User: How can a small protein grip a surface that mixes an exposed strand, greasy side chains and charged helices? The target is an acetyltransferase (GNAT) family protein from Actinoplanes lutulentus, and the design is a 65-residue minibinder.

Target sequence: MLTEDRERVDLDQVHRWLSEESYWAAGRERDVVMRSVEGSLPYSIFLGDEQVGFARAVTDGATFAWICDVYIDPAHRGHGLGTWMIDSIVESLTERGILRFLLATRDAHEVYRRSGFSELAGAQRFMEIDRRPTRNAILGHS

Starting binder: MRLEDMSVDELIEAIDELLREKYGLNGAPIYLRRDGTVIVKYDGRRYKMRATKENLIKIIKEIRQ

Predicted structure:
Amino acid sequence: MLTEDRERVDLDQVHRWLSEESYWAAGRERDVVMRSVEGSLPYSIFLGDEQVGFARAVTDGATFAWICDVYIDPAHRGHGLGTWMIDSIVESLTERGILRFLLATRDAHEVYRRSGFSELAGAQRFMEIDRRPTRNAILGHS
Amino acid sequence: MRLEDMSVDELIEAIDELLREKYGLNGAPIYLRRDGTVIVKYDGRRYKMRATKENLIKIIKEIRQ
């Protein structure tokens, strides 16, 4: 079951997935994970009482949504759960009037292309200040 | 227990179990939205409705066929 119920989010599991098993959030502290969930729309996939998937949408509820922290438990991959979750999020938020969806991915472009995402035209119009520690500093040096 | 005696939450859990038993995760997902809309997808069909007892009971009966 896919649900938006914040009270069902298994914060310890989500923290472990993001901090210990993701490339983009390696070493993220539990307090940061908790605040990020509080400040966004969390989506959870459950099999019975077990959480097997997560995503969050950062949005003003009106003009755009940033979809991030998308994770499916490796034991449950290969069954279309990630695509189903992303399609459901985009449809639901589109019905609320949000017409622009953004995400970043290192290596899952084909997965998101099936959900209707495409690479940015005119990506040079996007500018950033990036103050995150380097990947080597987050993951350590060896 | 009769379907009419079940709560909305119990009916939703029953649909989730039926879909999981009959189709697995790839065949028939259920999505409960915060606005009280339920989306059920099974057997190439997609249902979008209010999460009322009447609607949920109707879906259970259709899945059981």

Advisor: It needs to satisfy backbone hydrogen bonds, cover nonpolar surface and complement charge. All structures and outcomes here are computed, so experiments could disagree. Substitutions are always in the binder, and each candidate is compared with the template, the best design so far.

User: Binder Tyr31 lies on the first strand, against target Leu2, Glu4, Ser88 and Ser92, and hydrogen-bonds to Glu4. Is p.Tyr31Arg tighter, looser or the same?

Advisor: Looser, by prediction. No reliable pose emerges; arginine probably cannot replace the ring's broad packing.

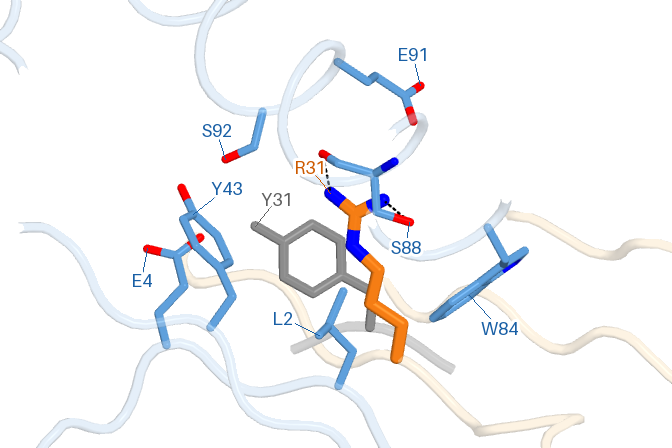
Binder p.Tyr31Arg near target Leu2, Glu4, Ser88 and Ser92, with the old side chain gray, the new orange and target residues blue. Each close-up shows one of several predicted models, with close polar atoms joined by dashes; the text counts only contacts that most of the models share.

User: Neighboring Ile30 touches target Met1 and pairs backbones with Leu2. Should p.Ile30Lys keep, gain or lose binding?

Advisor: It is expected to lose binding. Its placement is uncertain, and a charge plausibly suits methionine poorly.

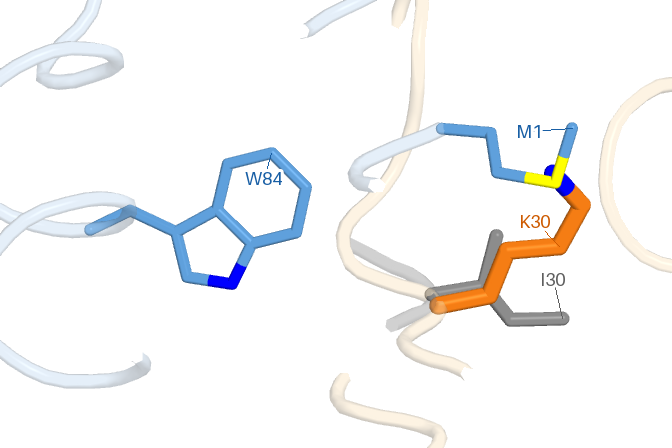
p.Ile30Lys laid onto the earlier pose, with target Met1 and Trp84.

User: Loop residue Leu25 has no steady contact, Pro29 grazes target Trp84, and Tyr31 packs as before. Would p.Leu25Pro+p.Pro29Gly+p.Tyr31Arg bind better or worse?

Advisor: Worse, the model predicts, with no dependable pose. Arg31 may suffice to explain that, since it hurts alone.

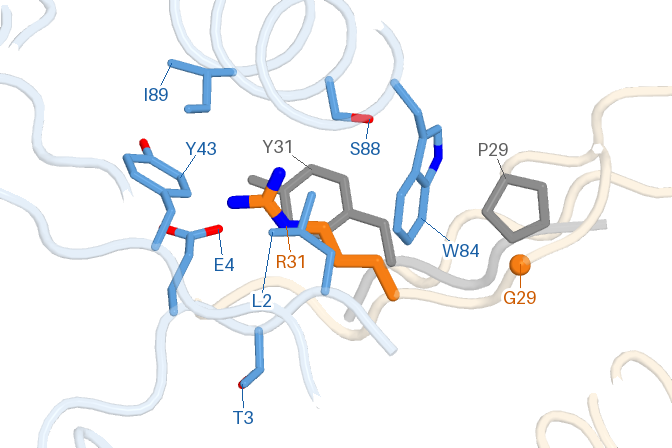
p.Tyr31Arg and p.Pro29Gly laid onto the earlier pose, near target Leu2, Glu4 and Trp84.

User: Loop residue Asn26 touches and hydrogen-bonds to target His79, Ile30 meets Met1, and second-strand Ile39 brushes Glu91. How would p.Asn26Leu+p.Ile30Trp+p.Ile39Lys change the interaction?

Advisor: It is predicted to weaken it. The pose is unresolved, and no single substitution can be blamed.

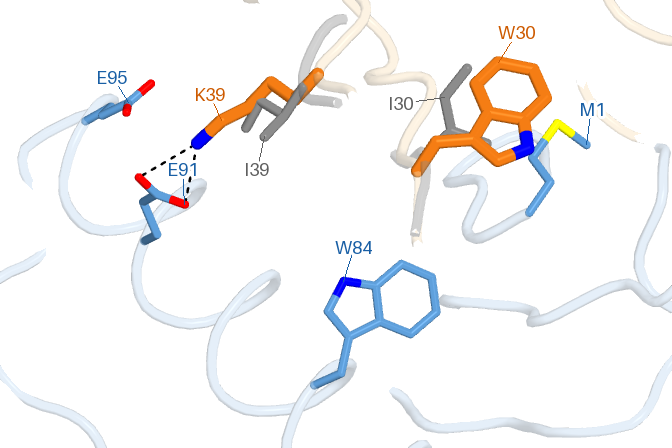
p.Ile30Trp and p.Ile39Lys with target Met1, Trp84, Glu91 and Glu95.

User: Loop residue Arg34 contacts target Glu4, including a backbone hydrogen bond, but sits near the like charge of Arg6. What is the verdict on p.Arg34Val?

Advisor: About the same predicted binding, so the template stays. The pose is too uncertain for contacts to explain why.

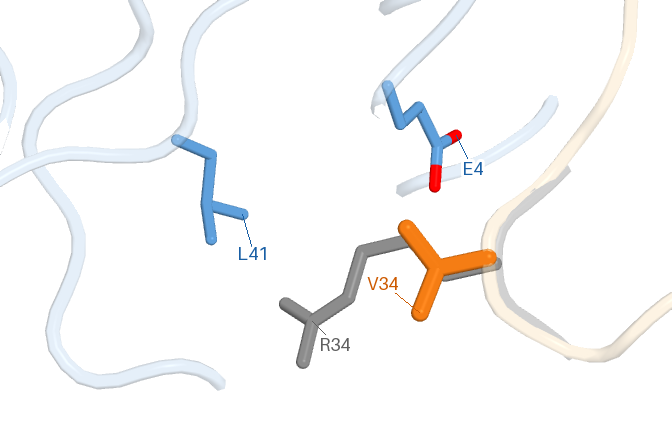
p.Arg34Val with target Glu4 and Leu41.

User: Asn26 meets target His79, while second-strand Val40 and Tyr42 have no steady partners. Is p.Asn26Tyr+p.Val40Ser+p.Tyr42Phe likely to keep, gain or lose binding?

Advisor: A large gain is predicted, and this becomes the template. Tyr26 nestles against target Leu47, His76, His79 and Leu81 and hydrogen-bonds to His76. Ser40 and Phe42 make no steady contact, which suggests the tyrosine matters, though this candidate cannot separate the three.

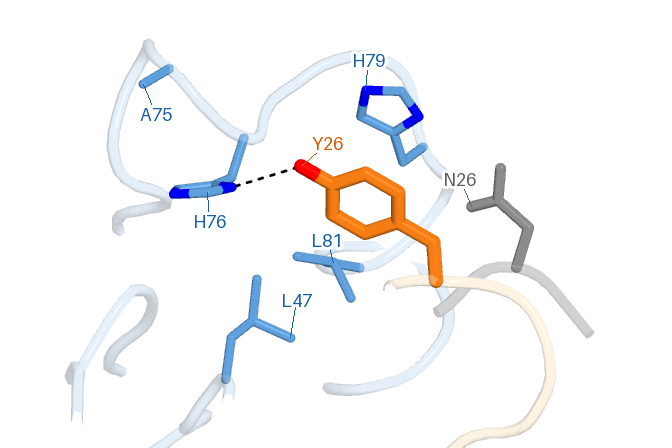
p.Asn26Tyr with target Leu47, His76, His79 and Leu81, the old binder laid onto the new pose.

User: Tyr26 now occupies that patch, Pro29 rests on target Trp84, and Tyr31 spans Leu2, Glu4, Ser88 and Ser92. Would p.Tyr26Glu+p.Pro29Ile+p.Tyr31Arg do better or worse?

Advisor: Far worse in the prediction, without a trustworthy pose. Exchanging two packed rings for charges is a plausible cause.

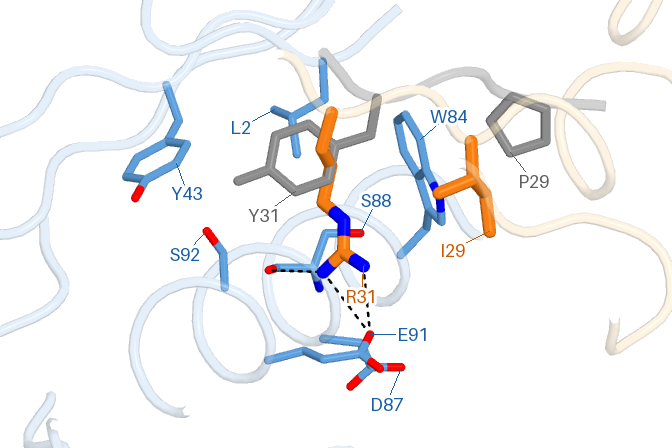
p.Tyr31Arg and p.Pro29Ile near target Leu2, Trp84, Ser88 and Ser92.

User: First-strand Leu32 pairs its backbone with target Leu2. What would p.Leu32Val do to the interaction?

Advisor: It should strengthen it, according to the model, and is carried forward. Val32 keeps the pairing and adds contact with target Met1. Valine branches close to the backbone and favors strands, which may steady this edge.

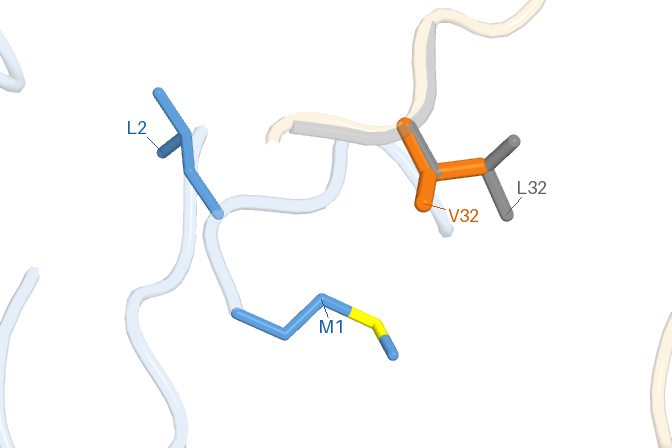
p.Leu32Val with target Met1 and Leu2.

User: First-helix Asp16 touches target Met1, Tyr26 meets His76, His79 and Leu81, and Tyr31 keeps its partners. Is p.Asp16Tyr+p.Tyr26Asn+p.Tyr31Ile tighter, looser or unchanged?

Advisor: Much looser, as modelled, with no settled pose. Both contacting tyrosines go at once, so their shares are unclear.

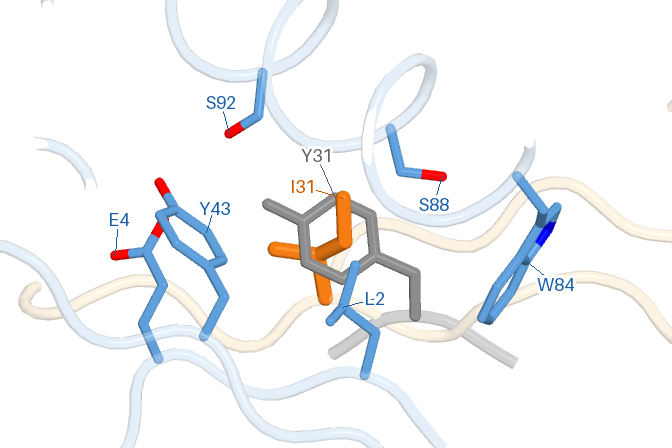
p.Tyr31Ile near target Leu2, Glu4, Ser88 and Ser92.

User: Does p.Tyr26Asn alone, replacing the ring that meets target His76, His79 and Leu81, keep, gain or lose binding?

Advisor: A large loss is expected. Asn26 touches only His79. New contacts elsewhere, binder Asp16 to Met1's backbone, Arg20 to Leu47 and Tyr31 to Trp84, do not compensate. This isolates Tyr26 as important, probably because asparagine is too short to span the patch.

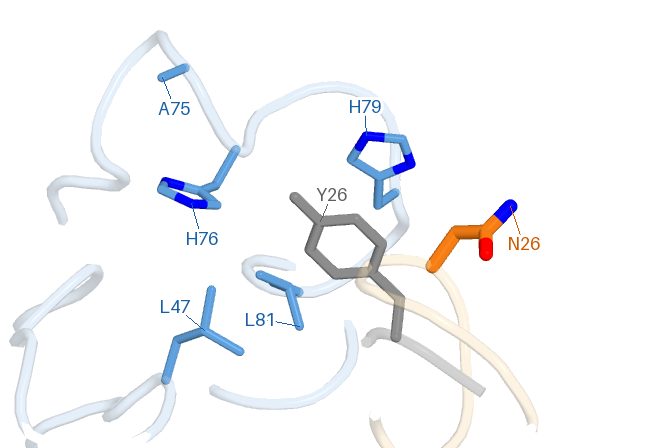
p.Tyr26Asn with target Leu47, His76, His79 and Leu81.

User: Leu25 touches target Leu47, while Tyr26 and Tyr31 hydrogen-bond to His76 and Glu4 respectively. Would p.Leu25Met+p.Tyr26Phe+p.Tyr31Phe beat the template or trail it?

Advisor: It is predicted to trail far behind. Met25 still touches Leu47, both rings still pack, and binder Arg34 gains a backbone bond to Glu4. Both tyrosine hydrogen bonds vanish, however, suggesting that at least one hydroxyl matters, although Met25 could contribute.

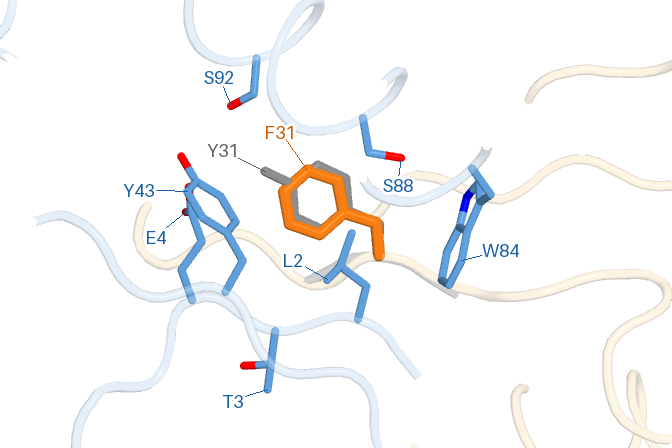
p.Tyr31Phe near target Leu2, Glu4, Tyr43, Ser88 and Ser92.

User: Asp16 and Ile30 flank target Met1, and third-strand Lys48 forms a salt bridge with Glu95. How would p.Asp16Phe+p.Ile30Trp+p.Lys48Tyr affect binding?

Advisor: The model predicts much weaker binding and cannot place the binder confidently. Crowding around Met1 and the missing charge are both possible causes.

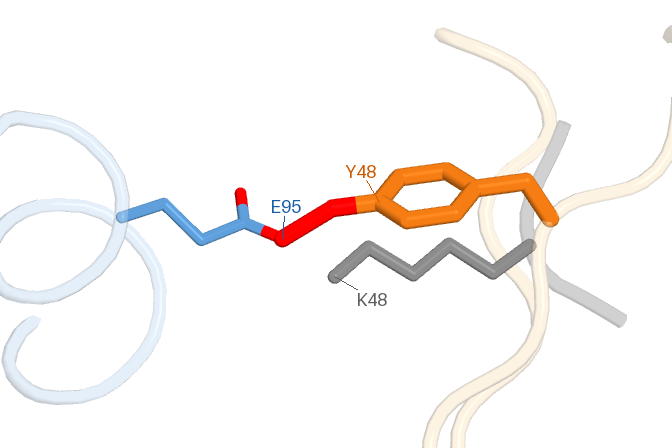
p.Lys48Tyr with target Glu95.

User: And the verdict on p.Lys48Leu, at that same bridge to target Glu95?

Advisor: Looser, by prediction. Leu48 has no steady partner. Binder Tyr31 gains a hydrogen bond to Ser92 and Arg34 a backbone bond to Glu4, but these apparently cannot replace the charge pair.

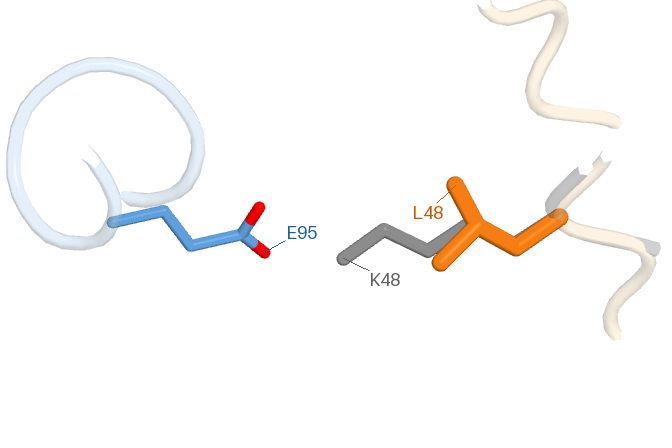
p.Lys48Leu with target Glu95.

User: Tyr31 still covers target Leu2, Glu4, Ser88 and Ser92. On this template, does p.Tyr31Arg keep, gain or lose binding?

Advisor: It is expected to lose a great deal, with no credible pose. Even with acidic Glu4 nearby, this spot seems to prefer the ring.

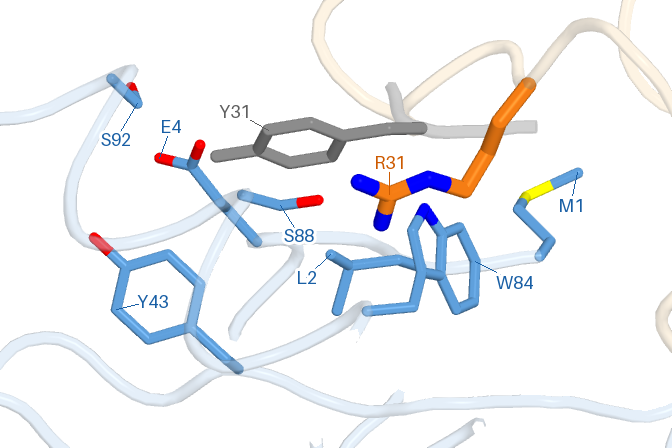
p.Tyr31Arg laid onto the earlier pose, near target Leu2, Glu4, Ser88 and Ser92.

User: First-strand Arg33 touches and hydrogen-bonds to target Ser92 and bridges to Glu95. Would p.Arg33Ile bind better or worse?

Advisor: Worse, as computed. Ile33 only skims Glu4, Ser92 and Arg96, although binder Tyr31 picks up a bond to Ser92. Isoleucine probably lacks the reach and charge this polar surface suits.

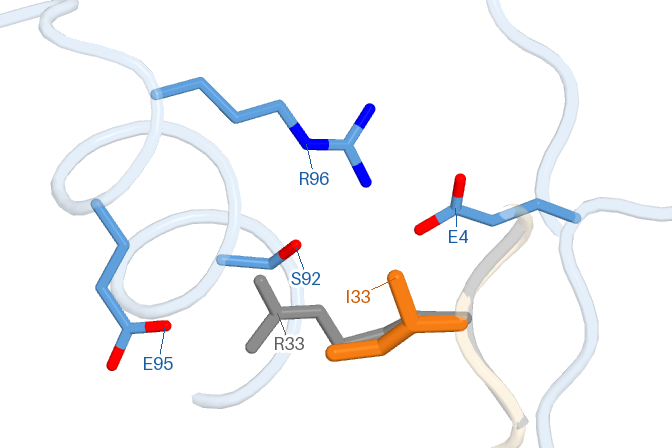
p.Arg33Ile with target Glu4, Ser92, Glu95 and Arg96.

User: Pro29, on the first strand, rests against target Trp84. How would p.Pro29Gly change the interaction?

Advisor: It is predicted to strengthen it, giving a new template. Gly29 hardly reaches Trp84, and binder Leu25 leaves Leu47. In exchange, Val32 gains backbone pairing with Glu4, Arg33 packs against Glu4, and Asp16 bonds to Met1's backbone. Removing proline's rigidity may let the strand settle more fully.

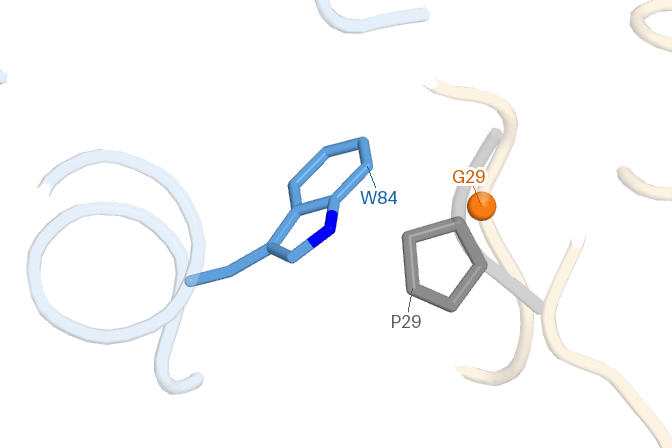
p.Pro29Gly with target Trp84.

User: First-helix Arg20 brushes target Leu47 and Gly48, Val32 touches Met1 and pairs with Leu2 and Glu4, and Arg34 now salt-bridges to Glu4. Is p.Arg20Leu+p.Val32Ala+p.Arg34Asp tighter, looser or the same?

Advisor: Much looser, the model says. Leu20 only brushes Gly48, Ala32 retains just the Leu2 pairing, and Asp34 sets a negative charge beside Glu4. Lost packing and repulsion probably outweigh binder Lys48's new bridge to Glu91, but neither is isolated.

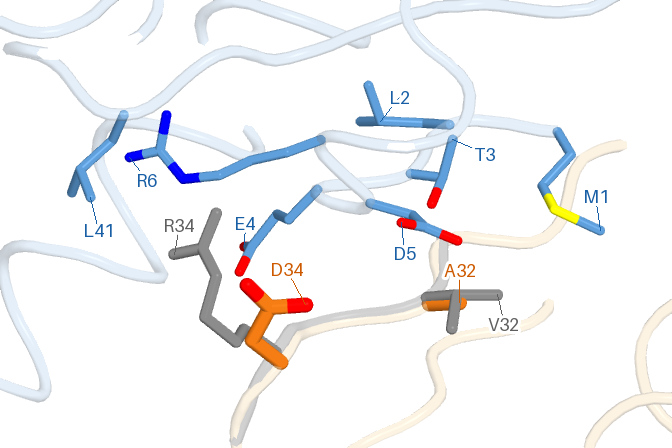
p.Arg34Asp and p.Val32Ala near target Met1, Leu2, Glu4 and Arg6.

User: Tyr26 still bonds to target His76 and lies against His79 and Leu81. Is p.Tyr26Asn now likely to keep, gain or lose binding?

Advisor: A loss is predicted. Asn26 makes no steady contact. Binder Leu25 reaches Leu47 and His79, and Lys41 reaches Trp84, but these seemingly cannot replace the tyrosine.

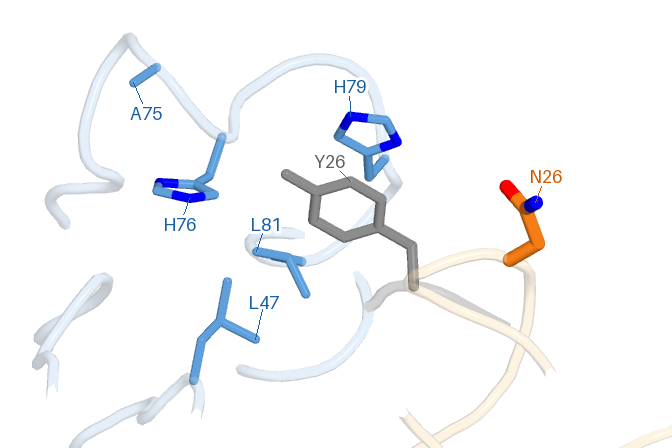
p.Tyr26Asn with target Leu47, His76, His79 and Leu81.

User: First-helix Glu13 forms a salt bridge with target Arg8. Would p.Glu13Ile be better or worse?

Advisor: Neither; predicted binding is about the same, and the template stays. Ile13 has no steady partner, so that bridge appears to add little.

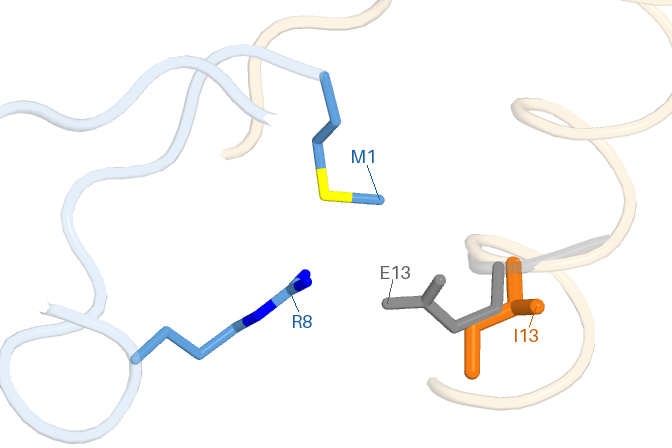
p.Glu13Ile with target Met1 and Arg8.

User: Which design is best overall?

Advisor: The one carrying p.Asn26Tyr+p.Pro29Gly+p.Leu32Val+p.Val40Ser+p.Tyr42Phe. It is predicted to bind far better than the start, with a confidently modelled interface.

Final binder: MRLEDMSVDELIEAIDELLREKYGLYGAGIYVRRDGTVISKFDGRRYKMRATKENLIKIIKEIRQ

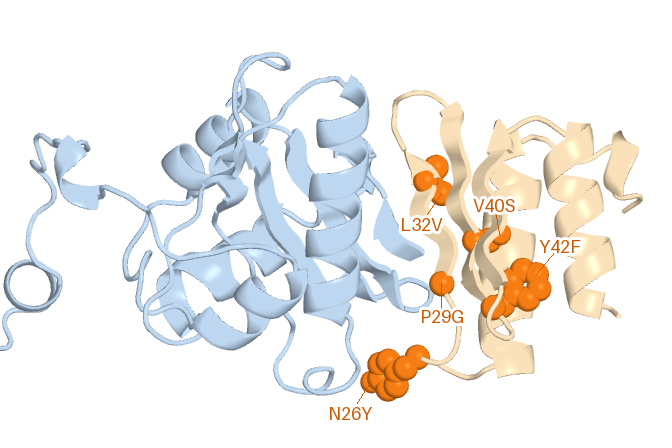
The whole final complex, with the target pale blue, the binder pale orange and side chains that differ from the start as orange spheres.

User: What does this target want from a binder?

Advisor: The predictions favor a binder strand paired with the backbone of target Leu2 and Glu4, with Ile30 and Val32 against Met1 and glycine rather than proline at binder position 29. They favor two tyrosines, each offering packing and a hydrogen bond: Tyr26 at target His76, His79 and Leu81, and Tyr31 across Leu2, Glu4, Ser88 and Ser92. Binder Arg33 and Lys48 supply long, positive side chains for target Glu95, whereas the bridge from binder Glu13 looks dispensable.

They disfavor lysine at binder position 30, arginine at 31, asparagine at 26, and nonpolar replacements at 33 or 48. With less certainty, because those substitutions come in groups, they also argue against dropping both tyrosine hydroxyls, crowding target Met1 with large rings, or placing an acid beside target Glu4.